# Nanobody variants against the phosphocarrier protein HPr

The nanobody (VHH) described here covers a mostly helical surface of the phosphocarrier protein HPr from Anaerococcus. The patch combines exposed nonpolar side chains with several serines and an arginine, and extends onto neighbouring loops. All structures and all changes in binding are computed predictions, and none has been checked by experiment.

Target sequence: MYEQKVTLTNEIGLHARPASIFIRAAVKFPCDITVEKNGRSYNAKSIMSVLSMSASNGDELIIRASGDSEEEAVKSLVEVIENKINNQ

Starting nanobody: EVKLVESGGGLVQPGGSLRLSCAASGFTTNNIAYGWYRQTPGKQRDLVADILNEDFVGYGDSVKGRFTISRDNTKNTVYLQMNSLKPEDTAVYYCAAIDNRGSGISYWGQGTQVTVSS

This is the structural model for those sequences.
């Protein structure tokens, strides 16, 4: 199991296109991937789960993965949050 | 008013098939994510499958390869094709929806019973 904290800094958070970008990155990895917000865990590969999280600008998330490629998966998703879900 | 209505449940023998439908009304956009969940007595609802569009489709491990989720935007309807059904698939199946544009509000149907038994 590998995990890393990251803070959302894009204006609209994990909704609409940012959510799609995040999930597209997550499904590439074979491991189980979750996002934790406020002590609740959400499936990073599920569009319903990610949207239900209602993650917004300023929210601190824990990206957690367990299984094959877990470290690469977490680092890749942190990169997505920090650098790829820019102003759309 | 947003409304989700499930249909297509019933009694079927092991190895059989059913197709569930979820008719959605009251949404003003096609930018909606849908999910099928199931629940057995005394347990929480488990995600079975979800869909935003043909590129964003997901399945729970126990149904992968046997169930197929799809949607028809012209009918505002989401389908769950269930093949190779097993007794463990017996549950109430719920349709759920959430607006992808950011409200976080989830909508739920009333549920449809699926029973797999000989």
């Amino acid at each position: 199991m590998y995990e890393q904290k990251v803070t959302l800094t894009n204006e609209i958070g994990l909704h609409a296109r940012p959510a799609s970008i995040f999930i597209r990155a997550a499904v590439k990895f074979p491991c189980d991937i979750t996002v934790e917000k406020n002590g609740r865990s959400y499936n990073a590969k599920s569009i319903m789960s990610v949207l239900s999280m209602s993650a917004s600008n300023g929210d601190e998330l824990i990206i957690r993965a367990s299984g094959d490629s877990e470290e690469e998966a977490v680092k890749s998703l942190v990169e997505v949050i920090e650098n790829k879900i820019n102003n759309q | 008013e947003v409304k989700l209505v499930e249909s297509g449940g019933g009694l079927v023998q092991p190895g059989g098939s059913l197709r569930l439908s979820c008719a959605a009304s009251g949404f003003t956009t096609n930018n909606i994510a849908y999910g099928w969940y199931r629940q057995t007595p005394g347990k929480q609802r488990d995600l079975v499958a979800d869909i935003l569009n043909e590129d964003f489709v997901g399945y729970g491990d126990s149904v992968k390869g046997r169930f197929t989720i799809s949607r028809d935007n012209t009918k505002n309807t989401v389908y769950l094709q269930m093949n190779s059904l097993k007794p463990e698939d017996t549950a109430v199946y719920y349709c759920a929806a959430i607006d992808n544009r950011g409200s976080g509000i989830s909508y739920w149907g009333q549920g449809t019973q699926v029973t797999v038994s000989s």

Residues are numbered sequentially along each chain, without an antibody numbering scheme. On the target, S20, I23, R24, I47, M48, L51 and S52 lie in helices, while H15, A16, S46 and S54 lie in loops. Each variant is built on and compared with the baseline, the best design so far, which is initially the starting nanobody.

## I98L

Against the baseline, the I98L variant is predicted to bind far more weakly. Binder I98, in CDR3, rests against target M48, L51 and S52, whereas with leucine no reliable complex is obtained. The two side chains have the same size and similar hydrophobicity, so the fit probably depends on isoleucine's shape, with its branch close to the backbone. I98 stays.

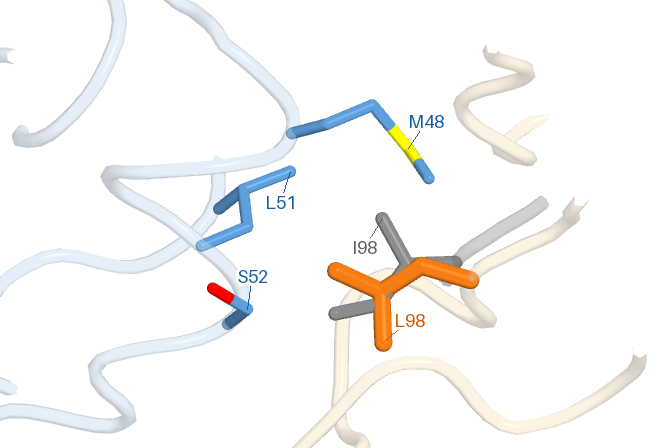
I98L beside target M48, L51 and S52, with the old side chain in gray, the new one in orange and target residues in blue. Dashes in these pictures mark polar contacts in a single prediction; the text follows the consensus of the predictions, so the two can differ.

## F56E

Taken on its own, F56E appears to strongly disfavor predicted binding. Binder F56, in CDR2, lies against target S20, I23 and R24, and the glutamate variant cannot be placed on the target with confidence. Although an acid could in principle pair with the arginine, nonpolar contact with this helix seems to matter more. The mutation is dropped.

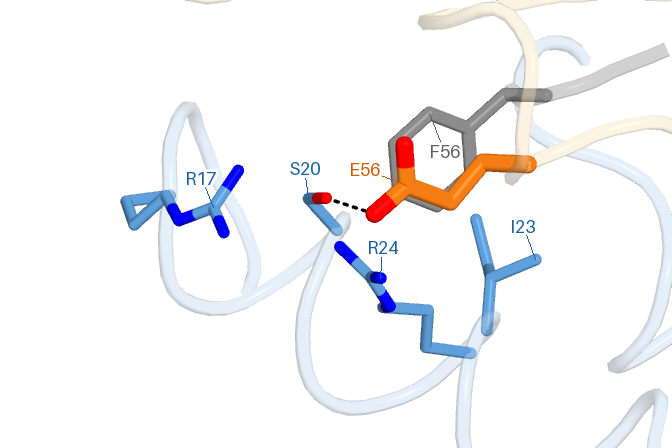
F56E with target R17, S20, I23 and R24.

## N100T

N100T is a predicted gain for binding. Binder N100, in CDR3, touches target L51 and makes both a backbone-to-backbone hydrogen bond and a further hydrogen bond to the main chain of target A16. Threonine keeps the L51 contact and the backbone pairing but gives up the further bond, and binder L52 loses contact with target I47.

These losses do not explain the gain, though a compact, β-branched residue may help set the loop's shape. N100T enters the baseline.

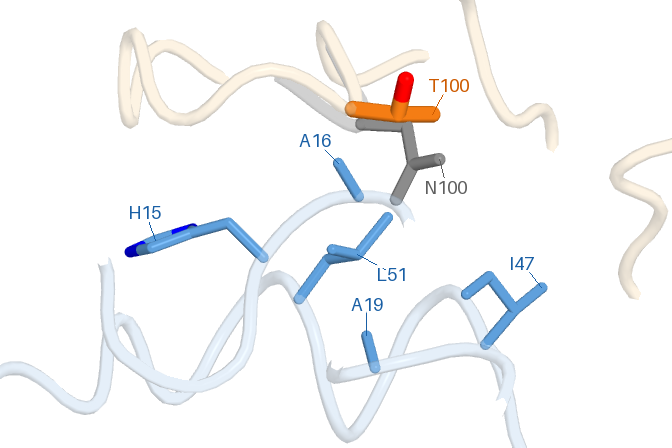
N100T with target H15, A16, A19, I47 and L51.

## F56D

Compared with the baseline, the F56D variant is expected to bind more weakly. In this baseline, the ring of binder F56 contacts target S20, I23, R24 and I47. Aspartate instead forms a hydrogen bond to S20 and a salt bridge with R24. These polar bonds compete with water and apparently do not repay the lost packing against the target's isoleucines. F56 is retained.

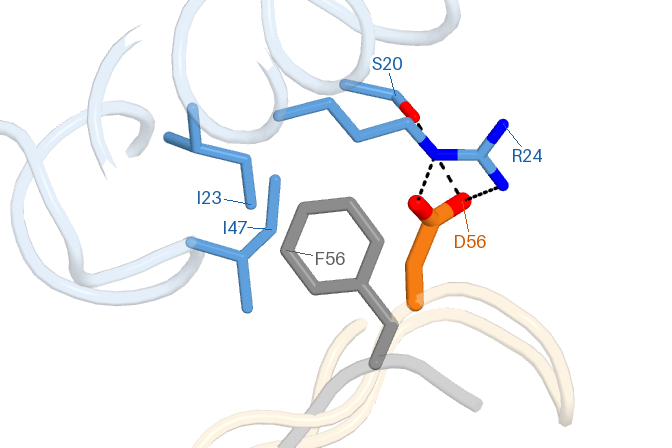
F56D with target S20, I23, R24 and I47.

## R101T

By itself, R101T appears to disfavor binding in the model. Binder residue 101, in CDR3, only grazes target A16 as either arginine or threonine, and binder L52 regains its contact with target I47 in the variant. The contacts offer no explanation for the decline. R101 stays.

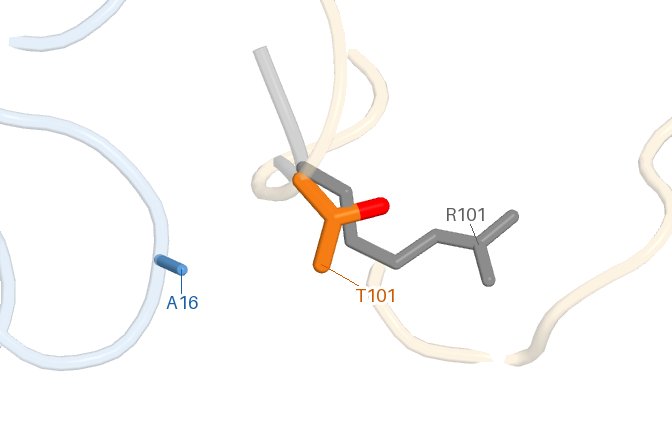
R101T beside target A16.

## D50F

D50F is a large predicted loss for binding. Binder D50, in CDR2, sits against target S46, I47 and M48, hydrogen bonding to S46 and to the backbone of the other two. A carboxylate is well suited to such a site, where a helix begins and backbone NH groups are exposed. Phenylalanine is bulkier and cannot accept these bonds, which probably explains why the variant has no well-defined binding mode. It is set aside.

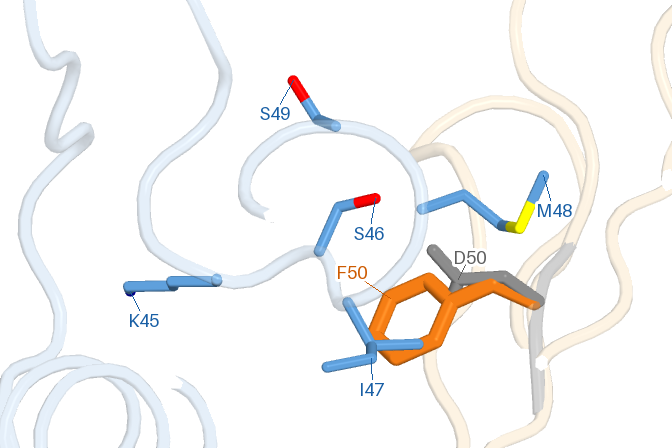
D50F overlaid on the baseline pose, with target K45, S46, I47, M48 and S49.

## G35R

Relative to the baseline, the G35R variant is computed to bind far more weakly. Binder G35, in CDR1, makes only glancing contact with target M48, and the arginine variant yields no dependable complex. Glycine may leave room for the target's methionine, space that a long, charged side chain would crowd. The baseline is unchanged.

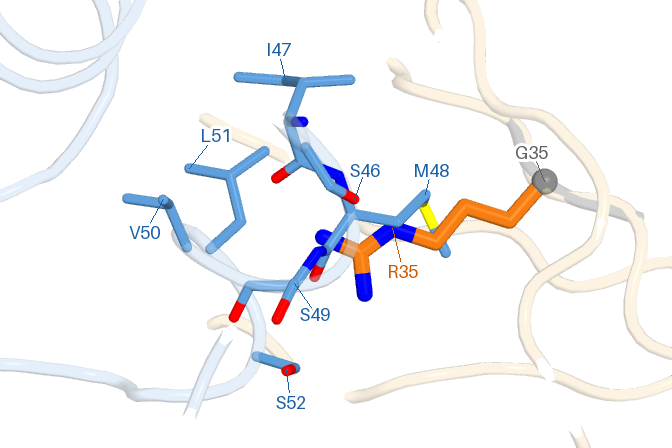
G35R overlaid on the baseline pose, with target residues S46 through S52.

## S106I

On its own, S106I appears to favor predicted binding. Binder S106, in CDR3, has no persistent contact with the target, while isoleucine reaches target M48 and S52. Elsewhere, binder L52 again meets target I47, and binder T100 exchanges its backbone hydrogen bond with target A16 for packing against that residue.

The likely benefit is a wider nonpolar surface around target M48, which binder I98 also contacts. S106I joins N100T in the baseline.

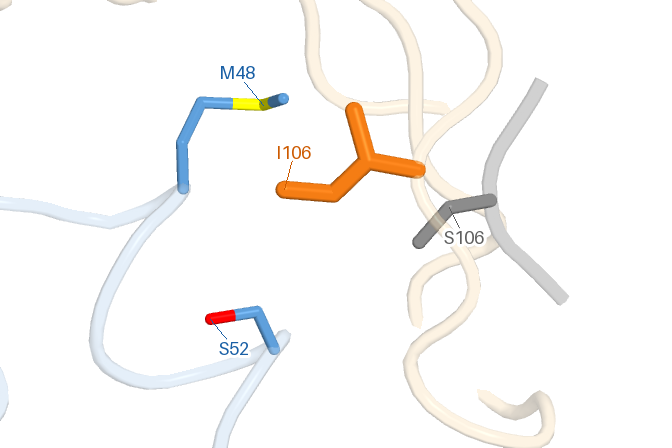
S106I with target M48 and S52.

## V57A

V57A is predicted to be roughly binding-neutral. Binder V57, in CDR2, does not consistently touch the target, and alanine only brushes target I47. The backbone bond between binder T100 and target A16 returns without a clear benefit. The valine side chain seems to contribute little to the interface, and the mutation is not carried forward.

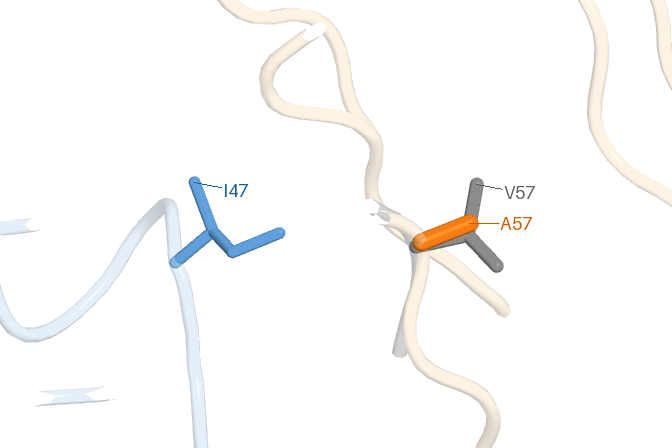
V57A beside target I47.

## F56L+I105V

Against the baseline, the F56L+I105V variant is predicted to bind more tightly. Leucine at binder position 56 covers the same target residues as phenylalanine: S20, I23, R24 and I47. Binder residue 105, in CDR3, has no lasting target contact in either form.

The surrounding interface adjusts. Binder A33 gains packing against target I47, binder D50 gains packing against target S46, and the backbone of binder D55 forms a hydrogen bond to target R24. Binder T100 no longer packs against target A16, and the backbone of binder G104 loses a bond to target S54.

Leucine may fit this nonpolar site more comfortably than an aromatic ring, but neither mutation is tested alone, so the gain belongs to the pair. Both enter the baseline.

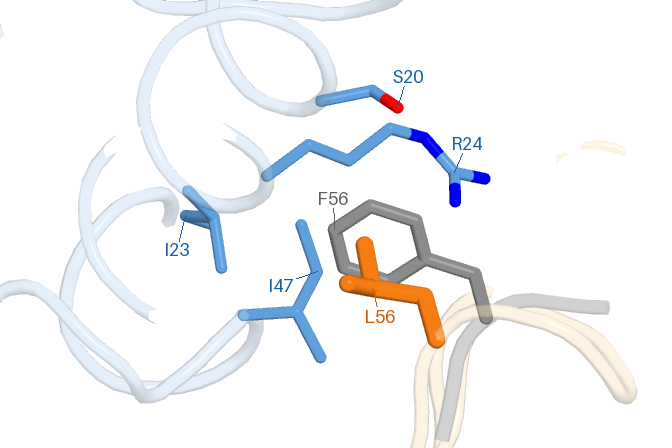
F56L with target S20, I23, R24 and I47.

## I51V+I98M

Taken together, I51V+I98M appears to disfavor computed binding. Binder residue 51, in CDR2, is at the margin of contact with target I47 before and after. Methionine at binder position 98 keeps the contacts with target M48 and L51 but loses target S52, as does binder I106. Binder D55 trades its backbone bond to target R24 for a salt bridge, and the backbone of binder S103 loses its bond to target S54.

A poorer fit at position 98 would agree with the I98L result, although a contribution from I51V cannot be excluded. Neither mutation is kept.

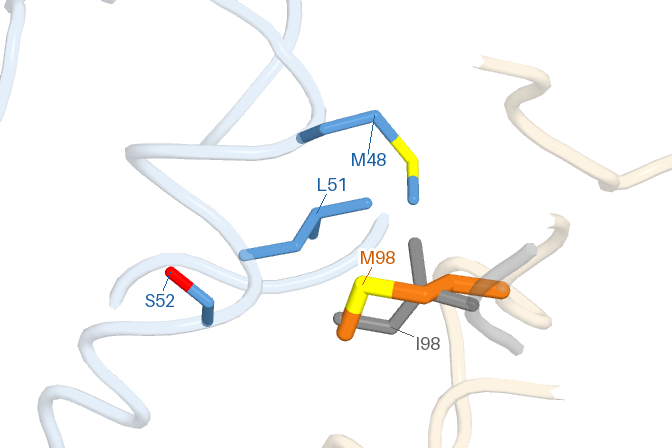
I98M with target M48, L51 and S52.

## G104T

G104T is a large loss for modelled binding. Binder G104, in CDR3, skims target L51, S52 and S54, whereas threonine stays marginally in touch with S54 alone. The backbone bonds from binder D55 to target R24 and from binder S103 to target S54 both disappear. Glycine may permit a close approach or a loop conformation that threonine cannot match. G104 stays.

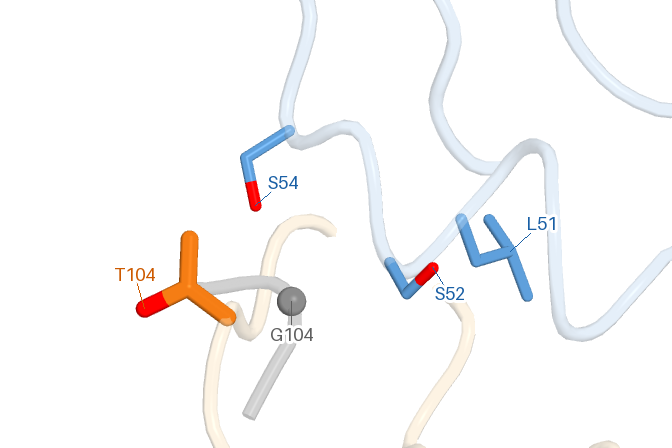
G104T with target L51, S52 and S54.

## G35M

Compared with the baseline, the G35M variant is expected to bind far more weakly. Where binder G35 lies just within reach of target M48, methionine leaves the nanobody without a credible placement. Because a flexible nonpolar residue fares as poorly as arginine, bulk is a more likely cause than charge. The mutation is dropped.

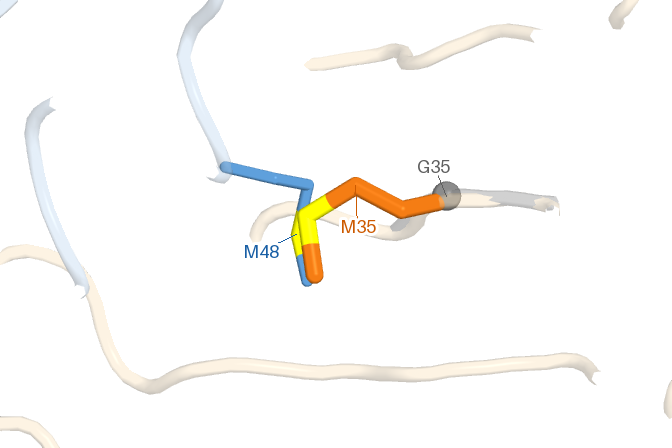
G35M overlaid on the baseline pose, beside target M48.

## G35V+T100V

As a pair, G35V+T100V appears to strongly disfavor predicted binding. In the baseline, binder G35 lies near target M48, while binder T100 pairs with the backbone of target A16 and touches target L51. The variant's structure is too uncertain for its contacts to be read. The other substitutions at position 35 cast suspicion on G35V, but the effect of replacing the threonine hydroxyl with a methyl group is not isolated. Neither mutation is kept.

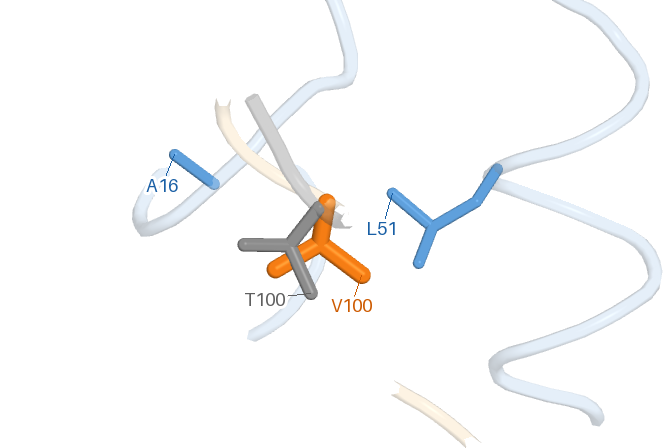
T100V overlaid on the baseline pose, with target A16 and L51.

## S103G

S103G is approximately binding-neutral in the prediction. Binder residue 103, in CDR3, bonds to target S54 through its backbone, and glycine preserves this interaction, which suggests that the serine side chain is dispensable. A new hydrogen bond from the backbone of binder G102 to target H15 brings no evident advantage. The baseline retains S103.

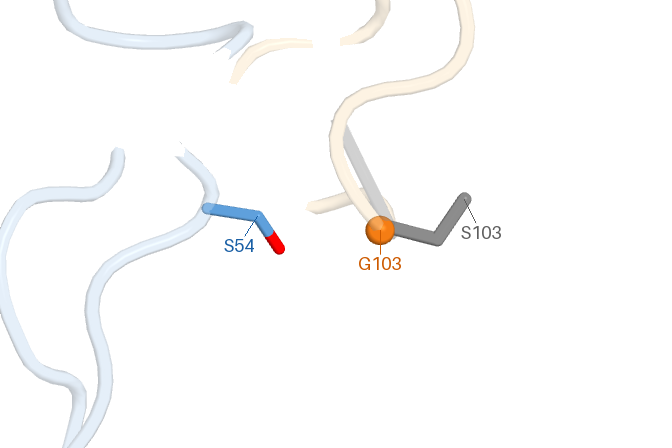
S103G beside target S54.

## D50V

Relative to the baseline, the D50V variant is computed to bind far more weakly. Valine cannot reproduce the hydrogen bonds from binder D50 to target S46 and the backbone of target I47 and M48, and no convincing complex emerges. Since valine is close to aspartate in size, lost polar bonding is a better common explanation for D50V and D50F than crowding. D50 stays.

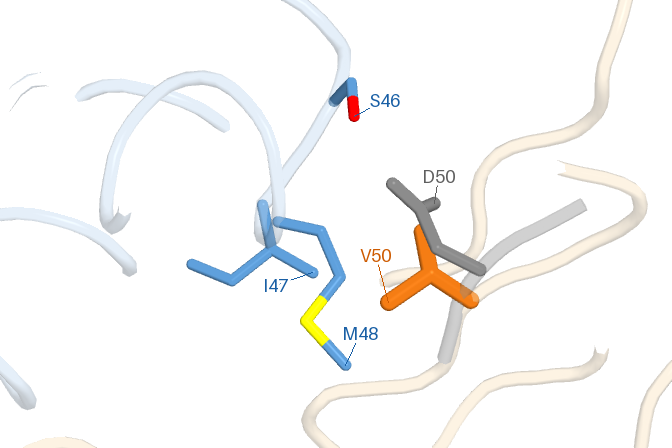
D50V with target S46, I47 and M48.

## T100L

Taken alone, T100L appears to strongly disfavor binding in the model. Leucine at binder position 100 keeps the backbone bond with target A16 and the contact with target L51, and adds packing against A16. However, binder D55 loses its backbone bond to target R24, and binder I106 loses contact with target S52. The larger side chain may shift the nanobody enough to loosen other parts of the interface. T100 is retained.

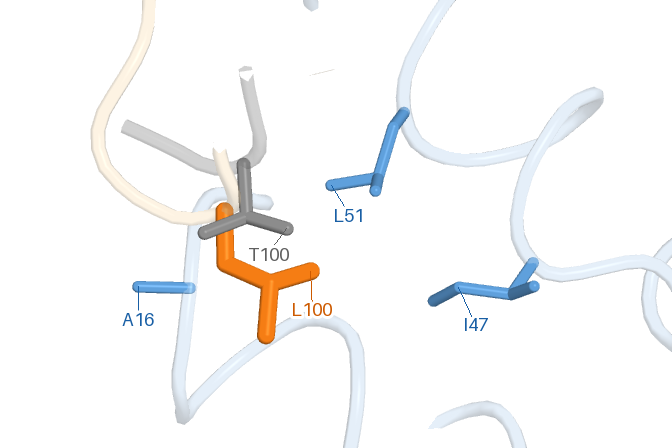
T100L with target A16, I47 and L51.

## The resulting design and the target's preferences

The best design of the series is F56L+N100T+I105V+S106I. It is predicted to bind far better than the starting nanobody, and its interface is modelled with confidence.

Final nanobody: EVKLVESGGGLVQPGGSLRLSCAASGFTTNNIAYGWYRQTPGKQRDLVADILNEDLVGYGDSVKGRFTISRDNTKNTVYLQMNSLKPEDTAVYYCAAIDTRGSGVIYWGQGTQVTVSS

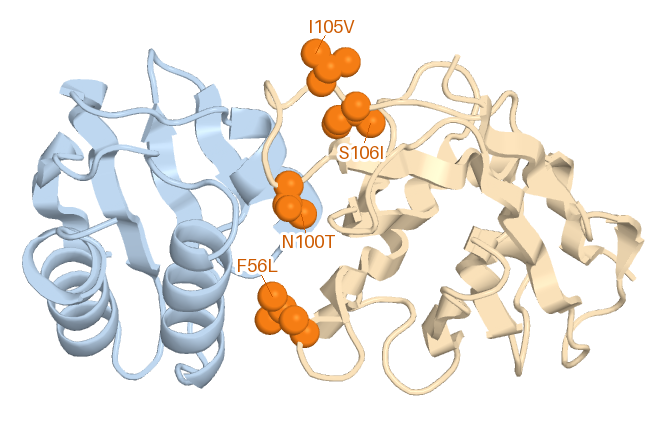
The whole final complex, with the target in pale blue, the binder in pale orange and the side chains that differ from the start as orange spheres.

The predictions favor a binder that surrounds target I47, M48 and L51 with closely fitting, largely nonpolar side chains. Binder A33, L52 and L56 meet target I47, while framework residue Y37 and CDR3 residues I98 and I106 meet target M48. Isoleucine is the preferred residue among those tried at binder positions 98 and 106. Position 56 favors a hydrophobic side chain that also spans target S20, I23 and R24, with leucine doing best in the company of V105.

The favored polar interactions mostly involve the backbone of one partner or both. Aspartate at binder position 50 bonds to target S46 and the start of the adjoining helix. A compact threonine suits binder position 100, whose main chain pairs with target A16, and the backbones of binder D55 and S103 reach target R24 and S54, respectively.

On the binder, the predictions argue against acids at position 56, nonpolar replacements for D50, leucine at 98 or 100, threonine in place of R101, and added bulk at G35 or G104. Positions 57 and 103 tolerate smaller residues. Sparse contact does not by itself mark a position as free to change, since glycines 35 and 104 scarcely touch the target and are nonetheless strongly preferred to the replacements tried.